# Fitting a nanobody to a subtilisin inhibitor domain

How does a binder grip a loop in which acidic and hydrophobic side chains alternate? It must cover the greasy groups while giving the carboxylates polar partners in place of water. This is the problem posed by a site on the subtilisin inhibitor domain-containing protein of Streptosporangium saharense.

Target sequence: MRTVKIVATVLTLTAATMPSPLSGAVSESAVTLSLSVGDSPARSVLLRCDRDDSRPSFATACGMLGRFGGDLTRMTYDIDMICDEERVPHTVSASGTWEGRAVRFEHTYDNRCELTALTGPVFSF

Starting nanobody (VHH): QVQLQESGGGLVQAGGSLRLSCAASGRTSSILPMGWYRQAPGKEREFVATISLSGRTKYADSVKGRFTISRDNAKNTVYLQMNSLKPEDTAVYYCAAMTLEDRLRTRAFLRIRYWGQGTQVTVSS

Modelled complex:
């Protein structure tokens, strides 16, 4: 097993001036989600979680992301699901911003059951 | 890691019954579904039955109504009660366990299986 080390740039700015707190606005949460099943072309949606006008399906996906602070690498939904041996690769990605922080995620699951067991409703479009 | 040990195989006449057992040892706290697969001579290994940690079950169509899977979580042991056995049930039966693996800086994912060494079941006509 080879450990991949992420080298963080150590340039620190000790005097960070932040935007005015008087705006009161929630930082941007807008994530482009993509799903490709087998050899089929990818489908994508823009998921906006920083507004109240989300469709019910988007609201559910936003709730799931919120439970994990936008960190898709830590998502689990129902890991006690029974998944079949059938392999139909489900390649997903997420790119954008969650509460002002960059989000970038890509993973290929062996089938829809594994995708659902780990991500729940997030890629159900 | 996880080690799986099967027992209970043998020779039985058609219409008879056998009960297989599989005990898991090692890092058993990460075991989720456990199950049984079988491989007849010259054939690919095929799914037989799976039981989740919470007791959800799934069976191959060929064994539904004849085989019953169960588990004792305190003993980390899964059982396969095989009734109304037929000559086509003759195979080496393998215990399998699925675990959740958590990769550094990546996502949790379901790991396919640890396998036992197998136990022979022979059904004579």

Every structure and binding outcome here comes from computation, not experiment. Residues are numbered sequentially along each chain, without an antibody scheme.

In the starting model, the binder's CDR2 meets target Asp78, Asp80, Ile82 and Asp84, while leucines from CDR1 and CDR3 cover target Ile79. Each variant is built on and compared with the incumbent, the best design so far.

## R56S+L104H

Binder Arg56 in CDR2 forms salt bridges with target Asp78 and Asp80 and hydrogen-bonds to the Asp80 backbone. Leu104 in CDR3 has no consistent target contact. What happens when they become serine and histidine?

Result: Predicted affinity falls sharply, and no reliable binding pose emerges. Losing the arginine's network is the likely cause, although this variant cannot separate the two replacements.

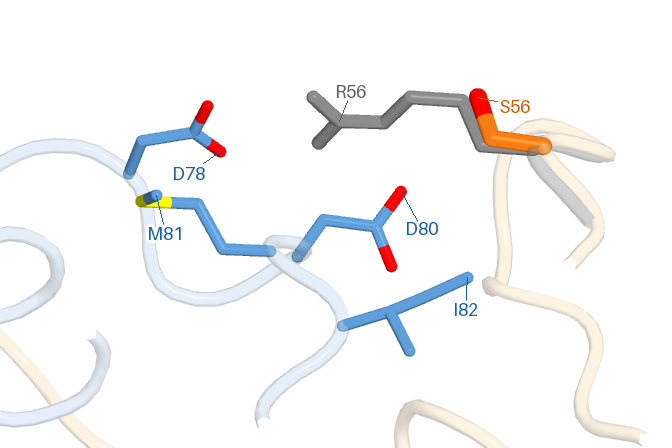
R56S overlaid on the incumbent's pose, with the old side chain gray, the new one orange, and target Asp78, Asp80, Met81 and Ile82 blue. Only one of the repeated predictions is pictured each time, with dashes for its possible hydrogen bonds; a bond that most other predictions lack is treated as absent in the text.

## L100W

Binder Leu100 in CDR3 rests against target Ile79. How does tryptophan, a larger hydrophobic residue, fare here?

Result: The replacement is predicted to be highly damaging. The binder cannot be placed with confidence, perhaps because the rigid indole does not fit where leucine does.

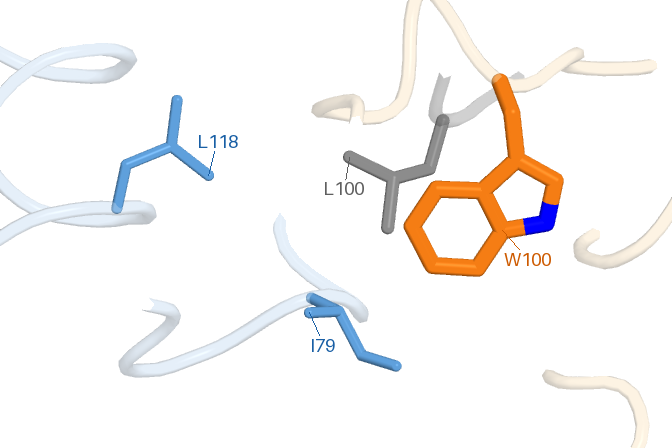
L100W beside target Ile79 and Leu118.

## R56N

Asparagine is neutral but can donate hydrogen bonds. What follows when it replaces binder Arg56, the partner of target Asp78 and Asp80?

Result: The predicted effect is strongly negative, with no dependable pose. A short amide probably cannot span the two carboxylates and the backbone as arginine does.

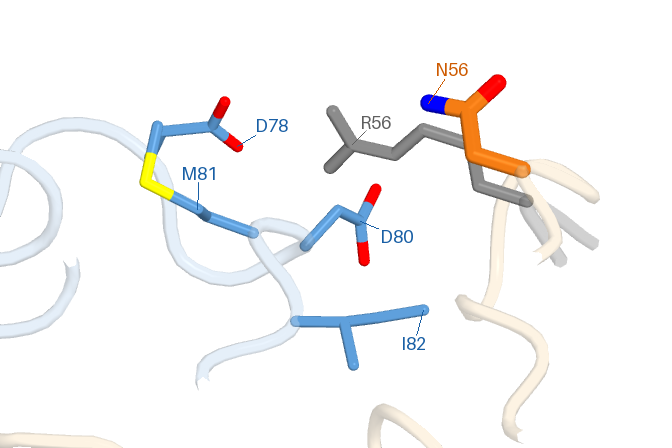
R56N with target Asp78, Asp80, Met81 and Ile82.

## R56K

Lysine retains the positive charge that binder Arg56 presents to target Asp78 and Asp80. How does it compare?

Result: Predicted affinity decreases steeply, and the pose is again uncertain. Charge alone seems insufficient: serine, asparagine and lysine all lack the flat guanidinium group that lets arginine engage several partners at once.

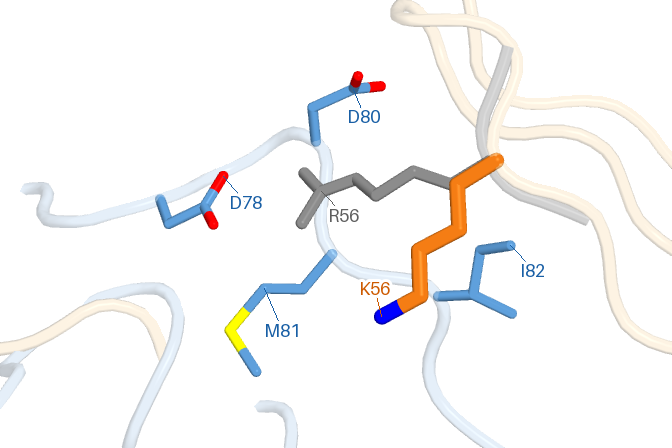
R56K overlaid on the incumbent's pose, near target Asp78, Asp80, Met81 and Ile82.

## M98K+F109Y

In the binder's CDR3, Met98 has no stable target contact and Phe109 only grazes target Leu118. What do lysine and tyrosine do in their places?

Result: Predicted affinity rises greatly, and this variant becomes the incumbent. Lys98 forms a salt bridge with target Glu114, and Tyr109 lies against target Arg74 and Thr76. The binder shifts, bringing its Pro33 onto target Asp80 and its Ala108 onto target Phe105 and His107, while its Arg107 leaves target Leu118. Charge pairing and broader packing plausibly both help, but neither replacement can be credited alone.

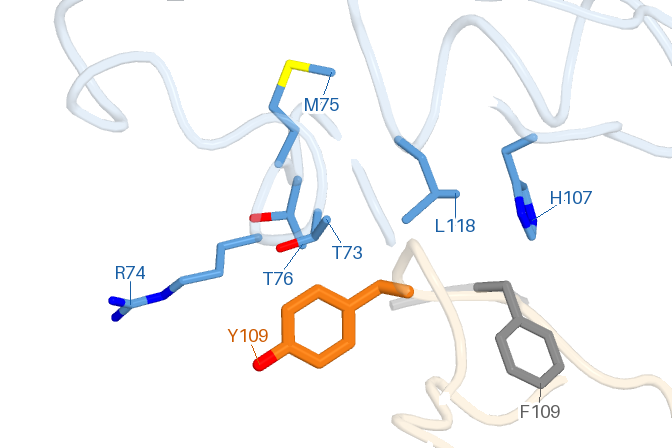
F109Y among target Thr73, Arg74, Met75, Thr76, His107 and Leu118.

## R103D

Binder Arg103 in CDR3 makes no lasting contact with the target. What comes of reversing its charge?

Result: The replacement is predicted to be beneficial and is carried forward. Asp103 packs against target His107, binder Lys58 against target Asp84, and the backbone of binder Arg107 hydrogen-bonds to target Arg74. Those two arginines now lie close together, so a less positive CDR3 may ease the approach.

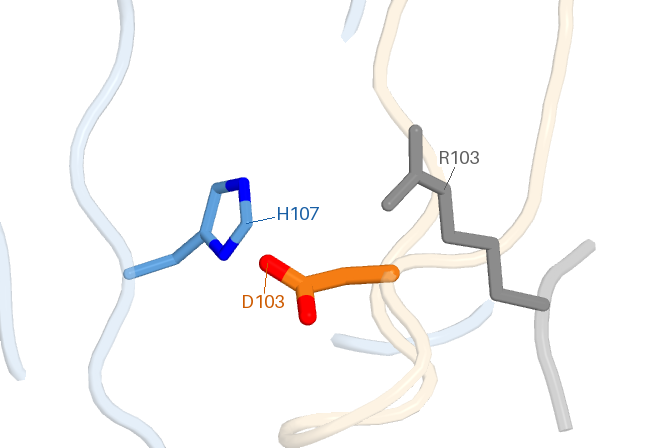
R103D beside target His107, with the earlier binder overlaid on the new pose.

## L53Y

Binder Leu53 in CDR2 hydrogen-bonds to target Asp80 through its backbone. What is the effect of tyrosine here?

Result: The change is predicted to be neutral, so the incumbent keeps leucine. Tyr53 makes the same backbone bond, which probably depends little on the side chain.

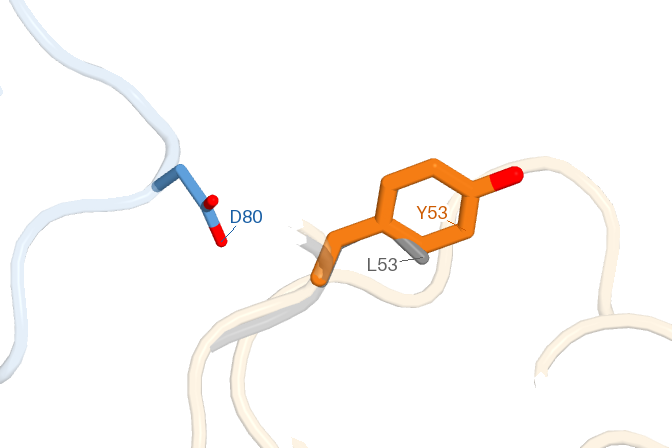
L53Y next to target Asp80.

## R111V

Binder Arg111 in CDR3 hydrogen-bonds to the target backbone at Ile79 and Met81, packs against Ile79 and Glu114, and forms a salt bridge with Glu114. How does valine perform instead?

Result: Predicted affinity falls a long way. Val111 keeps only the packing against Glu114, and binder Pro33, Arg56 and Asp103 also lose contacts. Arginine's reach and polar tip appear to tie the target's loop and helix to the binder, which a short hydrocarbon cannot do.

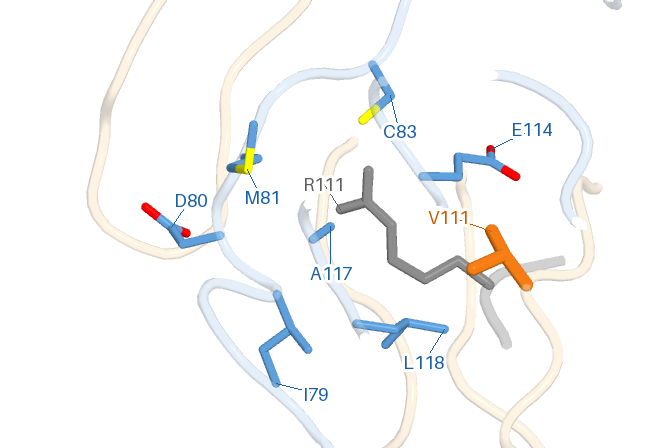
R111V amid target Ile79, Met81, Glu114 and their neighbors.

## K98R

Binder Lys98 pairs with target Glu114. Does exchanging it for arginine matter?

Result: Predicted affinity is essentially unchanged, and lysine stays. Arg98 forms salt bridges with both Glu114 and Asp110 of the target, and binder Tyr109 gains a hydrogen bond to target Arg74. The added contacts bring no clear advantage, suggesting that either cation serves.

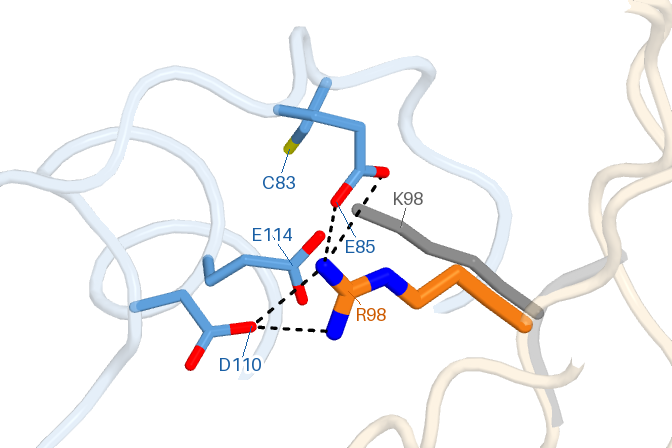
K98R with target Cys83, Glu85, Asp110 and Glu114.

## S52E

Binder Ser52 in CDR2 hydrogen-bonds to target Asp80 and touches Ile82. What if it becomes glutamate?

Result: This is predicted to be severely deleterious, and the model settles on no trustworthy pose. Glutamate probably crowds the loop, besides setting a negative charge next to Asp80.

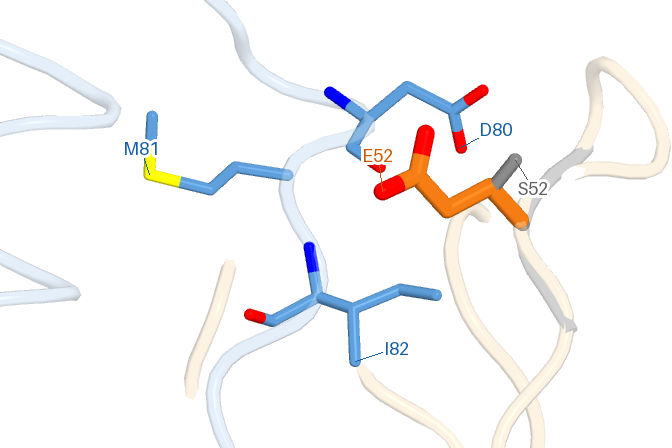
S52E overlaid on the incumbent's pose, by target Asp80, Met81 and Ile82.

## P33I

Binder Pro33 in CDR1 sits against target Asp80. How does branched isoleucine compare with the ring?

Result: Predicted affinity decreases. Ile33 only brushes target Ile79, Asp80 and Met81, while binder Arg56 loses its bond to the Asp80 backbone and binder Arg111 its packing against Ile79. Proline's compact, rigid shape may help seat the target loop.

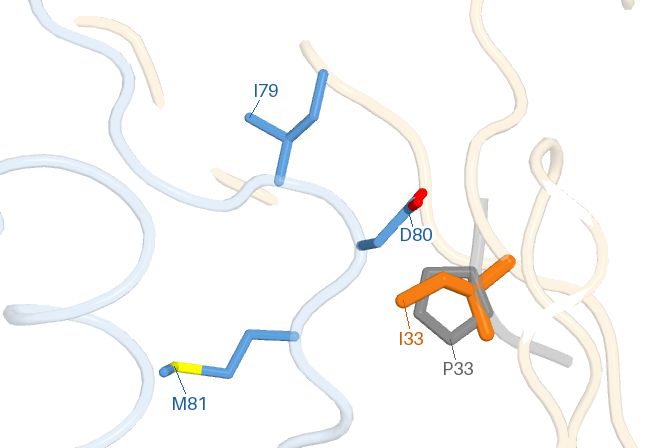
P33I near target Ile79, Asp80 and Met81.

## P33A+S52N

Binder Pro33 and Ser52 both contact target Asp80, and the serine also touches Ile82. What happens with alanine and asparagine, respectively?

Result: The predicted effect is negative. Ala33 has no steady partner. Asn52 hydrogen-bonds to the side chain and backbone of Asp80, but binder Leu53, Ser54 and Arg56 lose hydrogen bonds to that residue. Asparagine may displace its neighbors, though losing proline could also account for the decline.

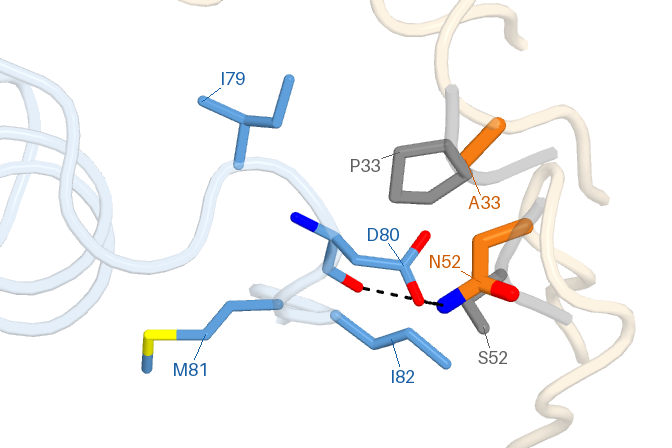
P33A+S52N with target Ile79, Asp80, Met81 and Ile82.

## L110T

Binder Leu110 in CDR3 makes only glancing contact with target His107 and Leu118. What does the smaller, more polar threonine do?

Result: Predicted affinity increases, giving a new incumbent. Thr110 remains peripheral, so its own contacts do not explain the gain. The CDR3 loop may settle differently, since binder Thr106 now meets target His107 and the charge of binder Arg107 no longer lies close to target Arg74.

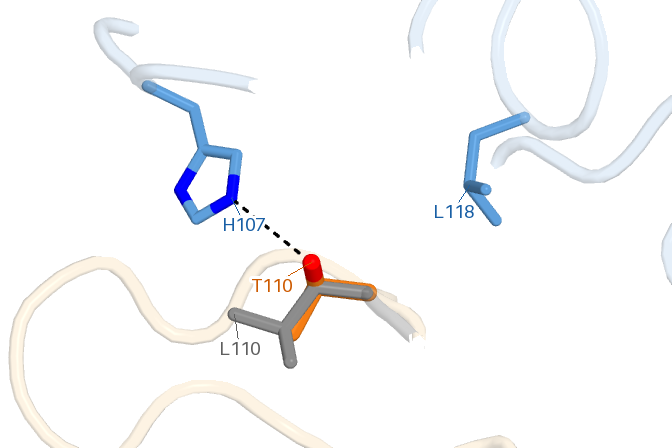
L110T beside target His107 and Leu118.

## P33H+A108Y

Binder Pro33 touches target Asp80, and Ala108 in CDR3 rests on the target's strand residues Phe105 and His107. How do histidine and tyrosine fare in these positions?

Result: Together they are predicted to be very damaging. His33 hydrogen-bonds to the backbone of target Met81 and touches Ile82, while Tyr108 adds contacts with target Thr73 and the Glu106 backbone. However, binder Arg56 and Lys98 lose bonds to the target backbone, and binder Asp103 leaves His107. Extra bulk at either position may unseat these interactions.

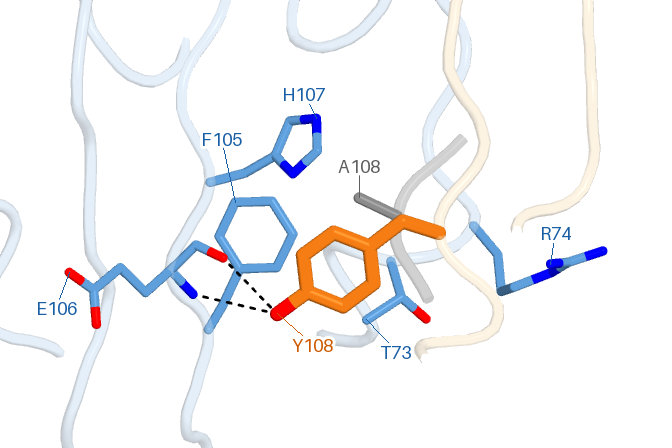
A108Y among target Thr73, Arg74, Phe105, Glu106 and His107.

## S52H

In the incumbent, Ser52 hydrogen-bonds to target Asp80 and nestles against Asp80 and Ile82. What is the effect of histidine, another hydrogen-bond donor?

Result: Predicted affinity falls steeply. His52 keeps those contacts and adds a bond to the Asp80 backbone, but binder Ser54 loses a hydrogen bond to Asp80 and binder Arg56 its salt bridge with Asp78. Read alongside the glutamate and asparagine variants, this suggests that there is room only for a small residue.

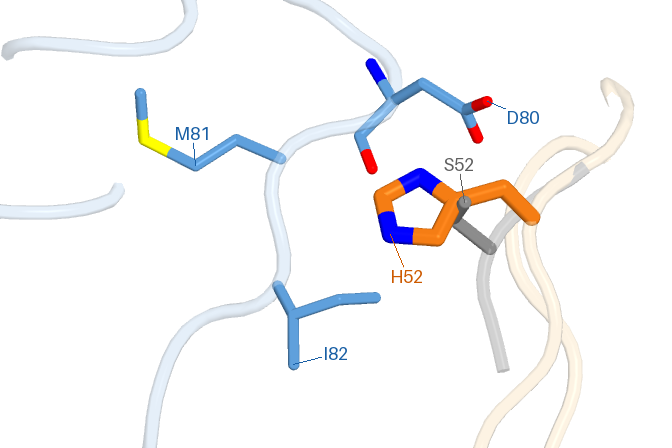
S52H with target Asp80, Met81 and Ile82.

## What this target wants from a binder

The best design overall carries M98K+R103D+F109Y+L110T. Its predicted affinity is far above that of the start, and its interface is modelled with confidence.

Final sequence: QVQLQESGGGLVQAGGSLRLSCAASGRTSSILPMGWYRQAPGKEREFVATISLSGRTKYADSVKGRFTISRDNAKNTVYLQMNSLKPEDTAVYYCAAKTLEDDLRTRAYTRIRYWGQGTQVTVSS

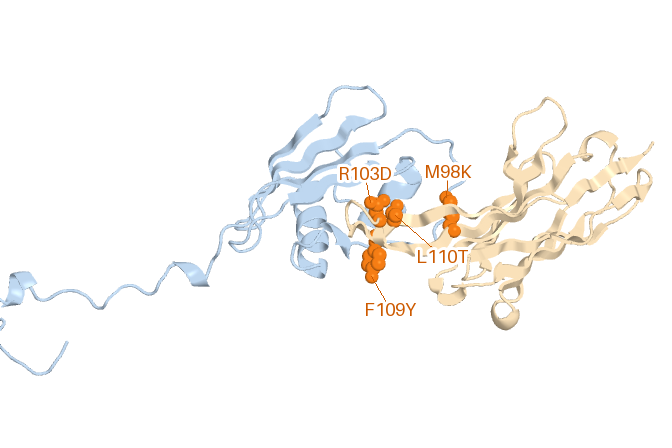
The final complex, with the target pale blue, the binder pale orange, and side chains that differ from the start as orange spheres.

The predictions favor a close polar network around target Asp80, built from a small hydrogen-bonding residue at binder position 52, the Leu53 backbone, Ser54 and specifically arginine at 56, with proline at 33 alongside. Binder Leu32 and Leu100 cover target Ile79, while binder Lys58 lies across target Ile82 and pairs with Asp84.

In CDR3, they favor cations facing target Glu114: lysine or arginine at 98, and arginine at 111, which also reaches the target loop's backbone. Binder Ala108 and Tyr109 extend the interface to target Phe105, His107 and Arg74. Aspartate is preferred over arginine at binder position 103, and threonine over leucine at 110.

The predictions argue against shortening binder Arg56 or Arg111, enlarging Ser52, replacing Pro33 or putting tryptophan at 100. They also caution against bulky residues that gain contacts of their own at the expense of the network around the target's acidic loop.